Researcher: A phenylalanine at the end of a helix, near a lysine and several glutamates, marks this site on a bacterial ABM domain-containing protein. The binder is an antibody Fv, numbered sequentially along each chain.

Target: MILVTTRMKVLSEKRLELSQTLTSLSDSTRMEKGCQSCDFCQSIEDENQLFLLEEWDTRENLMTHLKSEHFKVLLGAMNFLQEPYKRMFHTVFYPKGMGKISAGNKRQNLIRLSSNL

Starting antibody: VH: EVQLQESGPSLVKPSQTLSLTCSVTGDSIKYNFFSWIRKFPGNKLEYMGYIFLFGTTYYHPSLKSRISITRDTSKNQYYLQLNSVTTEDTATYYCASAGYDVWGAGTTVTVSS VL: DIVLTQSPATLSVTPGDSVSLSCRASQSVKKALHWYQQKSHESPRLLIKYAKYLESGIPSRFSGSGSGTDFTLSINSVETEDFGMYFCQQGYSTAETFGGGTKLEIK

This is the structural model for those sequences.
Amino acid sequence: MILVTTRMKVLSEKRLELSQTLTSLSDSTRMEKGCQSCDFCQSIEDENQLFLLEEWDTRENLMTHLKSEHFKVLLGAMNFLQEPYKRMFHTVFYPKGMGKISAGNKRQNLIRLSSNL
Amino acid sequence: EVQLQESGPSLVKPSQTLSLTCSVTGDSIKYNFFSWIRKFPGNKLEYMGYIFLFGTTYYHPSLKSRISITRDTSKNQYYLQLNSVTTEDTATYYCASAGYDVWGAGTTVTVSS
Amino acid sequence: DIVLTQSPATLSVTPGDSVSLSCRASQSVKKALHWYQQKSHESPRLLIKYAKYLESGIPSRFSGSGSGTDFTLSINSVETEDFGMYFCQQGYSTAETFGGGTKLEIK
Repeated sequence: MILVTTRMKVLSEKRLELSQTLTSLSDSTRMEKGCQSCDFCQSIEDENQLFLLEEWDTRENLMTHLKSEHFKVLLGAMNFLQEPYKRMFHTVFYPKGMGKISAGNKRQNLIRLSSNL
Repeated sequence: EVQLQESGPSLVKPSQTLSLTCSVTGDSIKYNFFSWIRKFPGNKLEYMGYIFLFGTTYYHPSLKSRISITRDTSKNQYYLQLNSVTTEDTATYYCASAGYDVWGAGTTVTVSS
Repeated sequence: DIVLTQSPATLSVTPGDSVSLSCRASQSVKKALHWYQQKSHESPRLLIKYAKYLESGIPSRFSGSGSGTDFTLSINSVETEDFGMYFCQQGYSTAETFGGGTKLEIK
């Protein structure tokens, strides 16, 4: 599993156009082979702080997406930002019964919840 | 690789409508948007406007009463119309990708009687 | 409209010189300031996005700095292929604008 996070700080005057673009791209991206989820998000604390959150099953399917028309439209729309976007790739695994763990962060040992530790 | 090519008349009479085409090859314009920019004699560049994904247009305020930008995704083409031209509209006209990393070769249009 | 004022209008130099080109905005454009080169009979070429980020394939002798209203394009050791027009452009407002340009010419 690969988690892709894209952070974008949009120019206020261009926020509606970028938001419509990201909504359309998310719809299209969800239909691509290997896309497990694709969510466009806006920060409640900063309406100009936008995120695109993607989950991909394999590296190969993600690489196919990165060559797609949809991805090129996304790159073209980055002219609407106040600063360059920030994109990060994380290897993620889901231990049974523990929820999601980001493998791109520090390794977390299997932790049993213990009172007072 | 993406390529842009402007085409249209090189000479237009005052008061007529200037119509230009931007042909895109190497990629589909269905999910893209492009801008029109012109360069006047004297090397001044003017941003003209764009058409966005859902047909929403933006036109620079200096042109908004005279300009129309449209597209045909089946032909992979963008169109510029500029109404009621004067000699002041003599320029080289460019289309460019949204990030301005790819530009057409430009087409020079002279407005003269 | 946000006015971009480029100076000097013309800069005459010998290959090997280092130069700085100025772009001043009439109001803050934060970091949304981009630089282009245009040689004779060519289309504009994007050099730098967001004041300082060099585009792929652009030589490292080009660099950019600034934010807000004052921006600088620097060329370390000018080469003969660098002569031409240089434009700044703001993408901060929806009414995007270009500067008047600086002509870099051989002395």

Modeller: All structures and binding effects here are computed predictions, not measurements. Antibody residues are labelled heavy or light; the rest are the target's. The template is the best design so far.

Researcher: Heavy asparagine 32 to methionine and light alanine 32 to leucine replace residues grazing Val73 and Gln82, respectively. Does the target get a stronger partner?

Modeller: No, a roughly equivalent one is predicted, so the template stays. Light Leu32 rests against Leu11 and Gln82, but heavy Met32 finds no lasting contact, light Tyr92 leaves Leu11, and light Thr94 loses a backbone hydrogen bond to Glu13. Gains and losses may cancel.

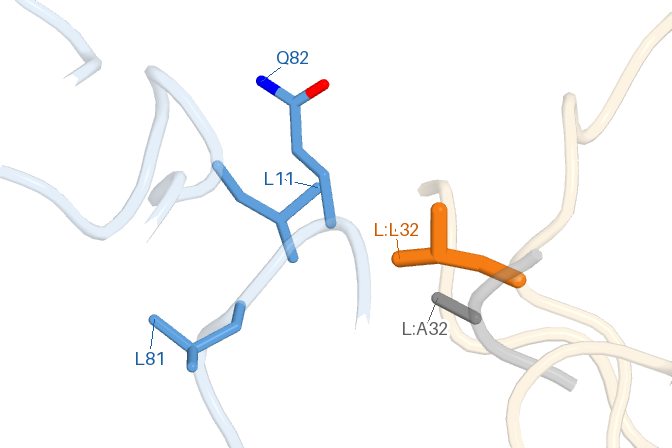
Light alanine 32 to leucine, old side chain gray and new orange, with target Leu11, Leu81 and Gln82 in blue. Only one of the repeated predictions is pictured each time, with dashes for its possible hydrogen bonds; some don't hold up in repeat predictions, and the text doesn't count them.

Researcher: Heavy Ala98 touches Gly76, while light Tyr50 lies along Leu81 to Pro84 and hydrogen-bonds to the Met78 and Leu81 backbones. Is binding up, down or flat after heavy alanine 98 to tyrosine and light tyrosine 50 to lysine?

Modeller: Flat, as modelled, and neither is kept. Heavy Tyr98 hydrogen-bonds to Lys14 and meets Asn79 and Phe80, perhaps compensating for light Lys50, which retains only the Met78 bond and Glu83 contact.

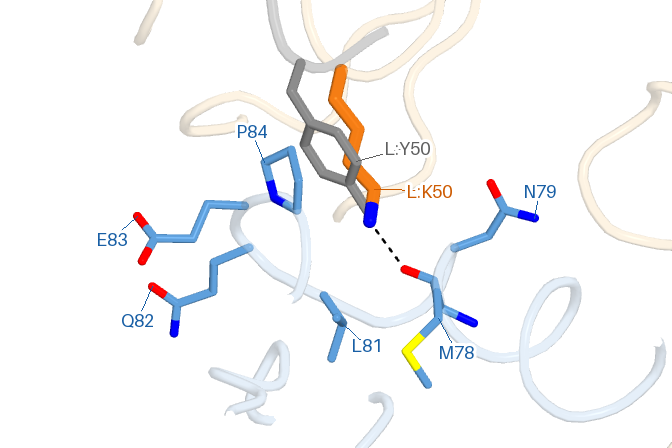
Light tyrosine 50 to lysine, beside target Met78 and Leu81 to Pro84.

Researcher: Classify heavy aspartate 27 to tryptophan with light alanine 32 to leucine, light tyrosine 92 to phenylalanine and light glutamate 96 to arginine. The acids pair with Lys72 and Lys14, respectively; the alanine grazes Gln82 and the tyrosine touches Leu11.

Modeller: Detrimental to predicted affinity. No reliable pose emerges, but removing both salt bridges and putting a positive charge near Lys14 could be responsible.

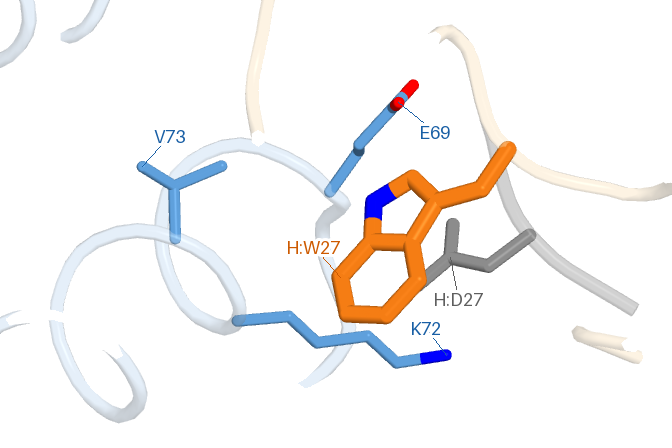
Heavy aspartate 27 to tryptophan, near target Glu69, Lys72 and Val73.

Researcher: Heavy Phe52 sits against Glu17, Thr21 and Phe80, and heavy Gly99 brushes Asn79. Do heavy phenylalanine 52 to isoleucine and heavy glycine 99 to aspartate make a stronger partner?

Modeller: No, a weaker one is expected, with its placement uncertain. Isoleucine may not cover the surface that the flat ring does, and aspartate may be costly to bury.

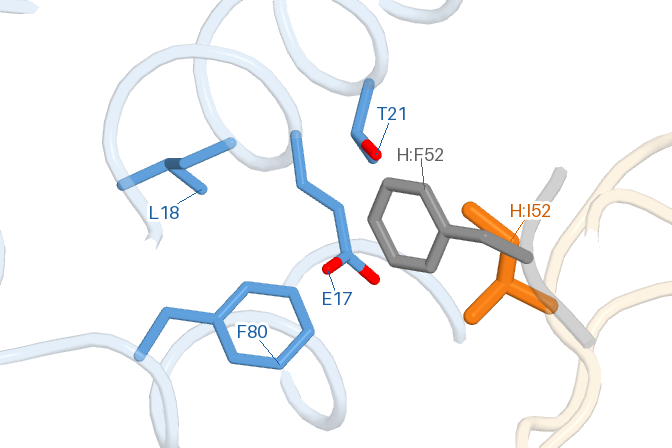
Heavy phenylalanine 52 to isoleucine, among target Glu17, Thr21 and Phe80.

Researcher: Heavy tyrosine 100 to threonine replaces a ring skimming Asn79, and light tyrosine 50 to leucine replaces the one along the Leu81 loop. Up, down or flat?

Modeller: Predicted binding goes down. The new contacts are unclear, but leucine's side chain cannot hydrogen-bond to the target backbone, which plausibly contributes.

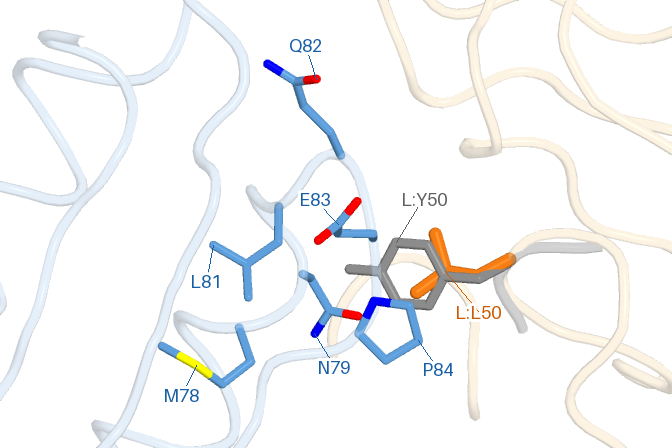
Light tyrosine 50 to leucine, beside target Met78 and Leu81 to Pro84.

Researcher: How would you classify heavy phenylalanine 52 to lysine with light lysine 30 to threonine? The ring meets Glu17, Thr21 and Phe80; the original lysine hardly reaches Gln82.

Modeller: Detrimental, by prediction, with no dependable pose. Although lysine could pair with Glu17, it probably substitutes poorly for a ring beside Phe80.

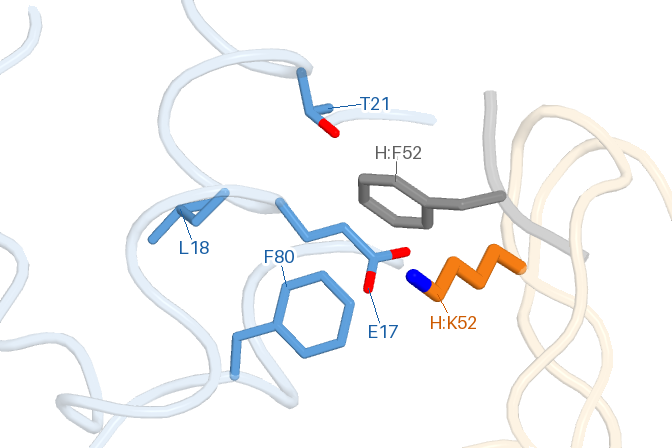
Heavy phenylalanine 52 to lysine, among target Glu17, Thr21 and Phe80.

Researcher: Heavy Leu53 touches Thr21, and the backbone of light Gly91 hydrogen-bonds to Lys14. Could you check whether heavy leucine 53 to phenylalanine and light glycine 91 to arginine give a stronger partner?

Modeller: Yes, a stronger one is predicted, and it becomes the template. Heavy Phe53 spans Thr21 and Val73, while light Arg91 loses the hydrogen bond and brings a like charge near Lys14. The wider hydrophobic contact may outweigh that, though neither change is isolated.

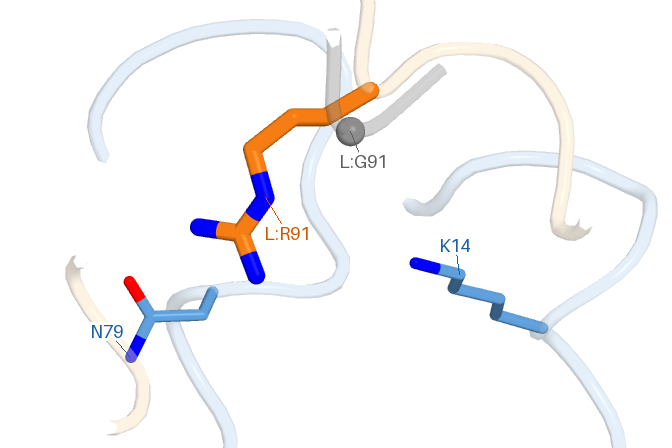
Light glycine 91 to arginine, near target Lys14 and Asn79.

Researcher: Heavy Phe33 leans on Phe80, and heavy Ala98 now grazes Gly76 and Asn79. Which way does binding go after heavy phenylalanine 33 to leucine and heavy alanine 98 to glutamate?

Modeller: Down, as computed. Heavy Leu33 keeps Phe80, and the heavy Glu98 backbone bonds to Asn79. Despite other new contacts, light Glu96 loses its Lys14 salt bridge and light Tyr50 its Leu81 bond, which may tip the balance.

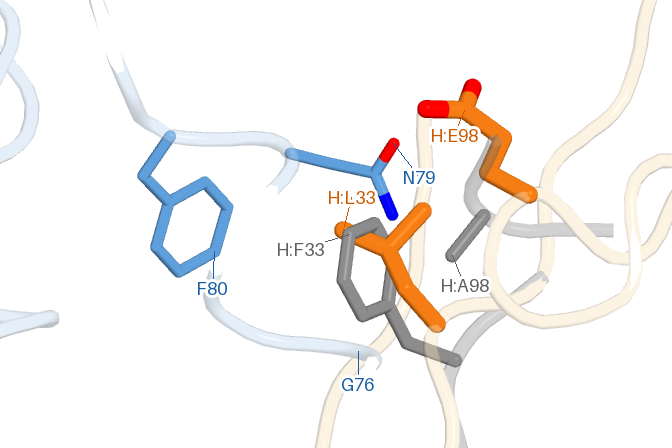
Heavy phenylalanine 33 to leucine and heavy alanine 98 to glutamate, with target Gly76, Asn79 and Phe80.

Researcher: Take heavy asparagine 32 to lysine, heavy phenylalanine 54 to tyrosine, light tyrosine 53 to tryptophan and light tyrosine 92 to arginine. In order, the originals brush Gly76 and contact Thr21, Pro84 and Leu11. Enhancing, neutral or detrimental?

Modeller: Strongly detrimental in the prediction. Without a trustworthy pose, contacts cannot explain it; added bulk and positive charge are both possible causes.

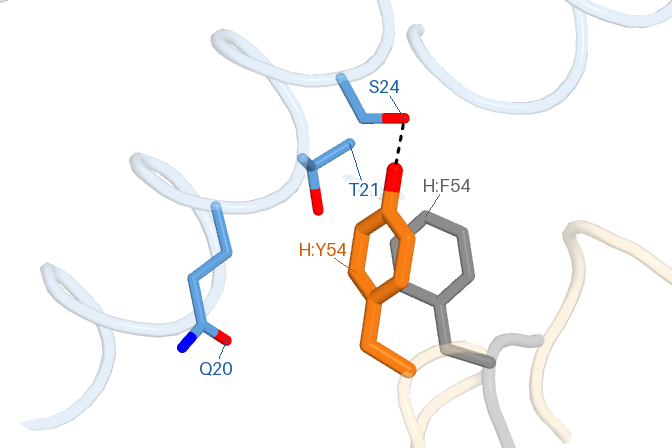
Heavy phenylalanine 54 to tyrosine, near target Gln20, Thr21 and Ser24.

Researcher: Consider heavy tyrosine 31 to arginine, heavy phenylalanine 33 to isoleucine, light tyrosine 53 to glutamine and light arginine 91 to asparagine. Heavy Tyr31 covers Glu69 and Val73; the others sit by Phe80, Pro84 and Lys14, respectively. A stronger partner?

Modeller: No, a weaker one is predicted. The Phe80 and Pro84 contacts persist, and light Asn91 bonds to the Asn79 backbone. However, heavy Arg31 keeps only Val73 and light Tyr50 loses Gln82, so reduced packing may be the cost.

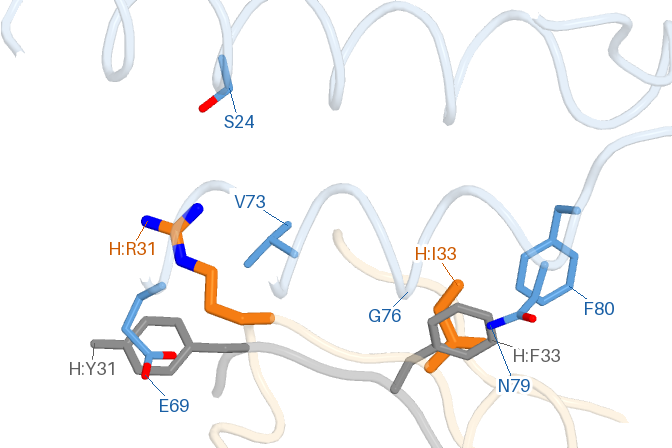
Heavy tyrosine 31 to arginine and heavy phenylalanine 33 to isoleucine, with target Glu69, Val73 and Phe80.

Researcher: Now heavy aspartate 27 to arginine, heavy phenylalanine 53 to leucine, heavy glycine 99 to arginine and light tyrosine 50 to arginine. The originals respectively pair with Lys72, span Thr21 and Val73, graze Asn79 and line the Leu81 loop. Up, down or flat?

Modeller: Far down in modelled binding, with no settled pose. A salt bridge probably becomes a repulsion at Lys72, while two packing rings disappear.

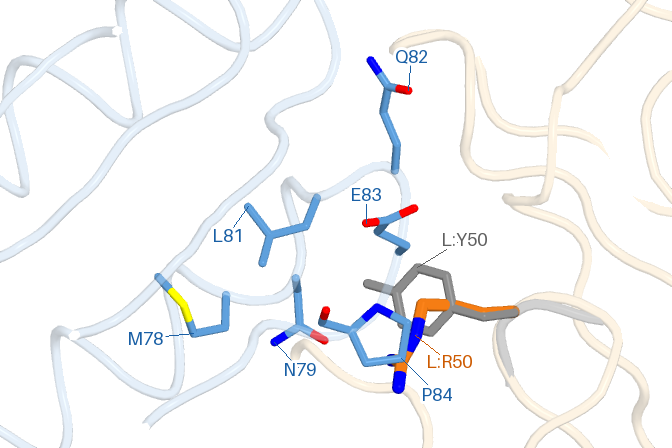
Light tyrosine 50 to arginine, laid onto the template's pose beside target Met78 and Leu81 to Pro84.

Researcher: Classify heavy isoleucine 29 to valine, heavy phenylalanine 54 to leucine, light alanine 32 to valine and light glutamate 96 to tyrosine. The isoleucine has no regular contact, the phenylalanine touches Thr21, the alanine skims Leu11 and Gln82, and the glutamate pairs with Lys14.

Modeller: Enhancing for predicted affinity, so all four enter the template. Heavy Leu54 meets Gln20, light Val32 meets Gln82, and heavy Val29 stays out of contact. Light Tyr96 only grazes Lys14, but heavy Tyr50 now hydrogen-bonds to that lysine, perhaps making the salt bridge dispensable.

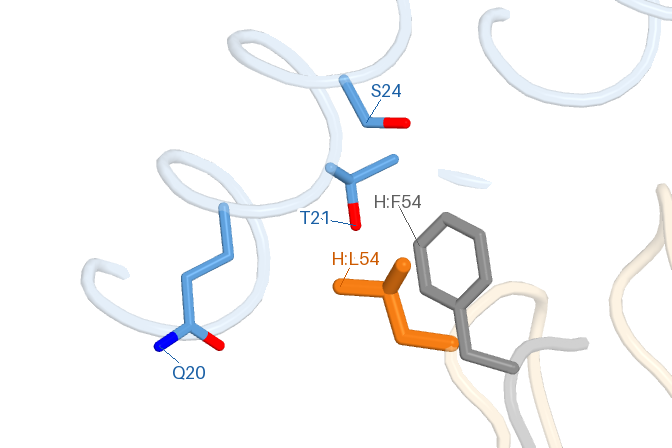
Heavy phenylalanine 54 to leucine, near target Gln20, Thr21 and Ser24.

Researcher: Heavy Tyr50 also bonds to Glu17 and touches Phe80, light Tyr50 lines the Leu81 loop, and light Thr94 meets Glu13. Do heavy tyrosine 50 to aspartate, light tyrosine 50 to asparagine, light threonine 94 to tryptophan and light tyrosine 96 to tryptophan give a stronger partner?

Modeller: No, a far weaker one is expected. Its placement is unresolved, but losing two tyrosines that combine packing with hydrogen bonding is a likely cause, and aspartate could repel Glu17.

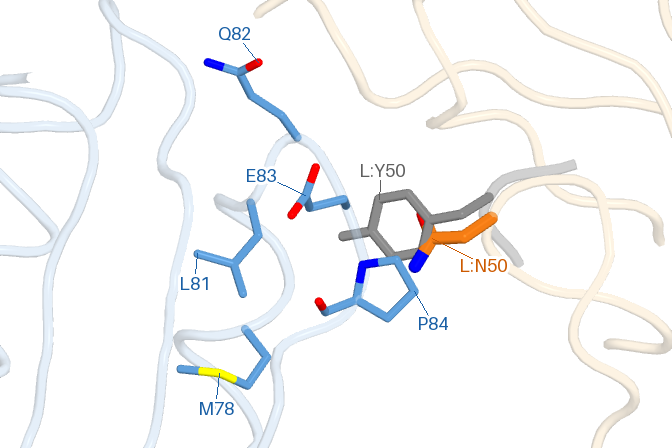
Light tyrosine 50 to asparagine, laid onto the template's pose beside target Met78 and Leu81 to Pro84.

Researcher: Heavy Asn32 now just reaches Lys72. Up, down or flat after heavy asparagine 32 to glycine alone?

Modeller: Up, by prediction, and the template takes it. The glycine makes no lasting contact, so contacts do not explain the gain. Its backbone freedom might help the antibody loop settle.

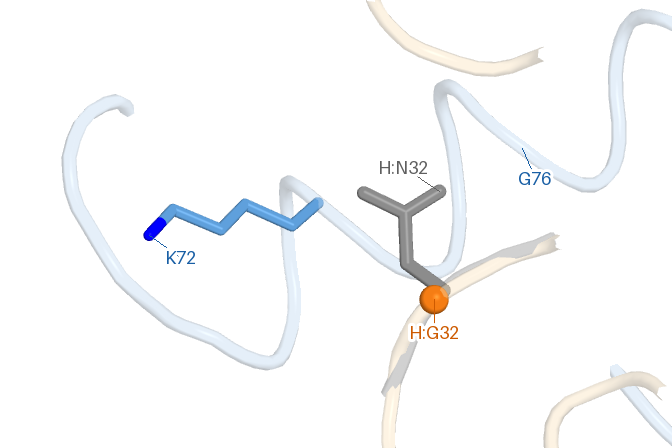
Heavy asparagine 32 to glycine, near target Lys72 and Gly76.

Researcher: In this template, heavy Phe33 touches Gly76, Asn79 and Phe80, and heavy Ala98 grazes Asn79. How do you classify heavy phenylalanine 33 to leucine with heavy alanine 98 to glutamate here?

Modeller: Enhancing, as modelled, and both are kept. Their own contacts are unchanged, but heavy Tyr100 gains Leu75 and light Lys49 hydrogen-bonds to Asn79. This same pair fared worse earlier, so context matters. Possibly it helps that the Lys14 salt bridge is no longer there to lose.

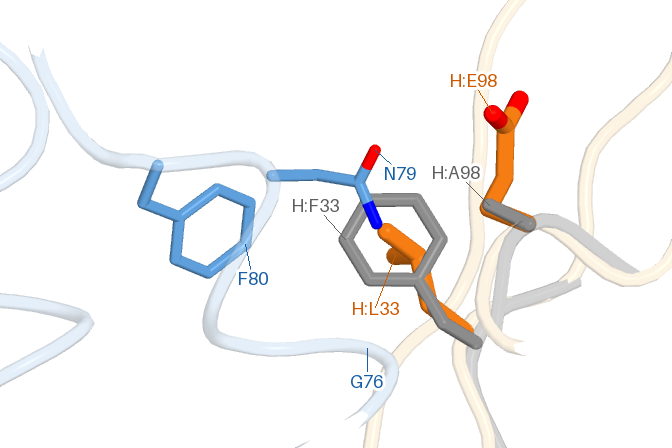
Heavy phenylalanine 33 to leucine and heavy alanine 98 to glutamate, with target Gly76, Asn79 and Phe80.

Researcher: Heavy Phe52 now nestles among Thr21, Val73, Gly76, Ala77 and Phe80, and heavy Phe53 covers Ser24 and Val73. Light Val32 meets Gln82, and light Arg91 skims Leu11 and Asn79. Do heavy phenylalanine 52 to methionine, heavy phenylalanine 53 to proline, light valine 32 to alanine and light arginine 91 to alanine make a stronger partner?

Modeller: No, a much weaker one is predicted. Heavy Met52 touches only Glu17 and Phe80, and the proline and both alanines scarcely reach the target. The lost packing probably outweighs new polar contacts to Lys72 and Lys14.

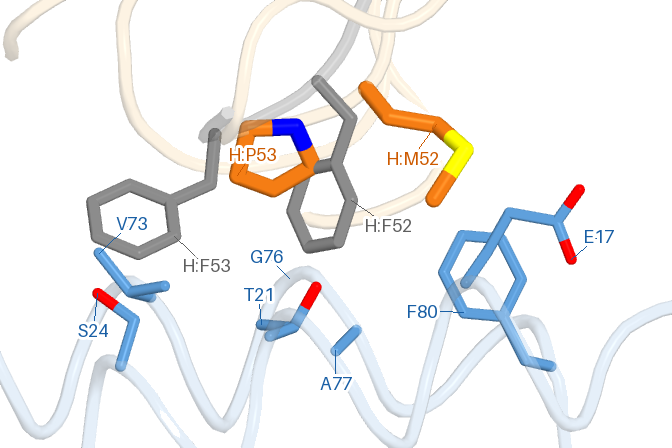
Heavy phenylalanine 52 to methionine and heavy phenylalanine 53 to proline, with target Thr21, Ser24, Val73 and Phe80.

Researcher: Which design is best overall?

Modeller: The current template, with a confidently modelled interface and far better predicted binding than the start. It carries heavy Val29, Gly32, Leu33, Phe53, Leu54 and Glu98, plus light Val32, Arg91 and Tyr96.

Its sequence: VH: EVQLQESGPSLVKPSQTLSLTCSVTGDSVKYGLFSWIRKFPGNKLEYMGYIFFLGTTYYHPSLKSRISITRDTSKNQYYLQLNSVTTEDTATYYCASEGYDVWGAGTTVTVSS VL: DIVLTQSPATLSVTPGDSVSLSCRASQSVKKVLHWYQQKSHESPRLLIKYAKYLESGIPSRFSGSGSGTDFTLSINSVETEDFGMYFCQQRYSTAYTFGGGTKLEIK

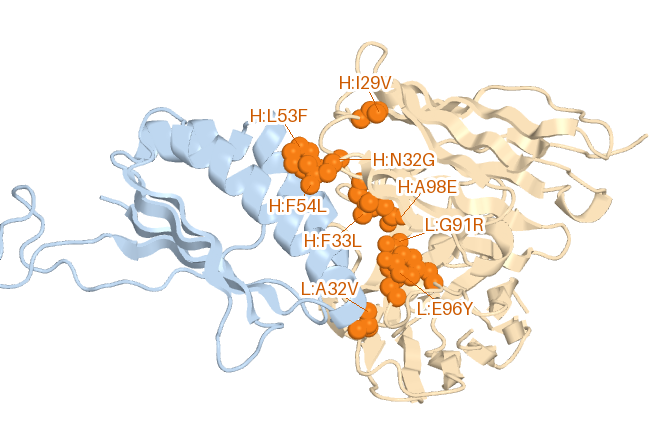
The final complex, target pale blue and antibody pale orange, with side chains that differ from the start as orange spheres.

Researcher: What does this target want from a binder?

Modeller: The predictions favor aromatic packing across its helices: heavy Phe52 between Thr21 and Phe80, and heavy Phe53 and Tyr31 against Val73. They also favor tyrosines that both pack and hydrogen-bond, with heavy Tyr50 at Lys14, Glu17 and Phe80, and light Tyr50 along the Leu81 loop. Around these, aliphatic side chains fit at heavy 54, light 32 and, in the later template, heavy 33. Glycine is favored at heavy 32, the only change assessed alone.

The warnings therefore rest on grouped changes. The predictions disfavor replacing the rings at heavy 52 and 53, or adding several positive charges together. Removing light Tyr50 also looks risky, since only the variant pairing lysine there with heavy Tyr98 holds level.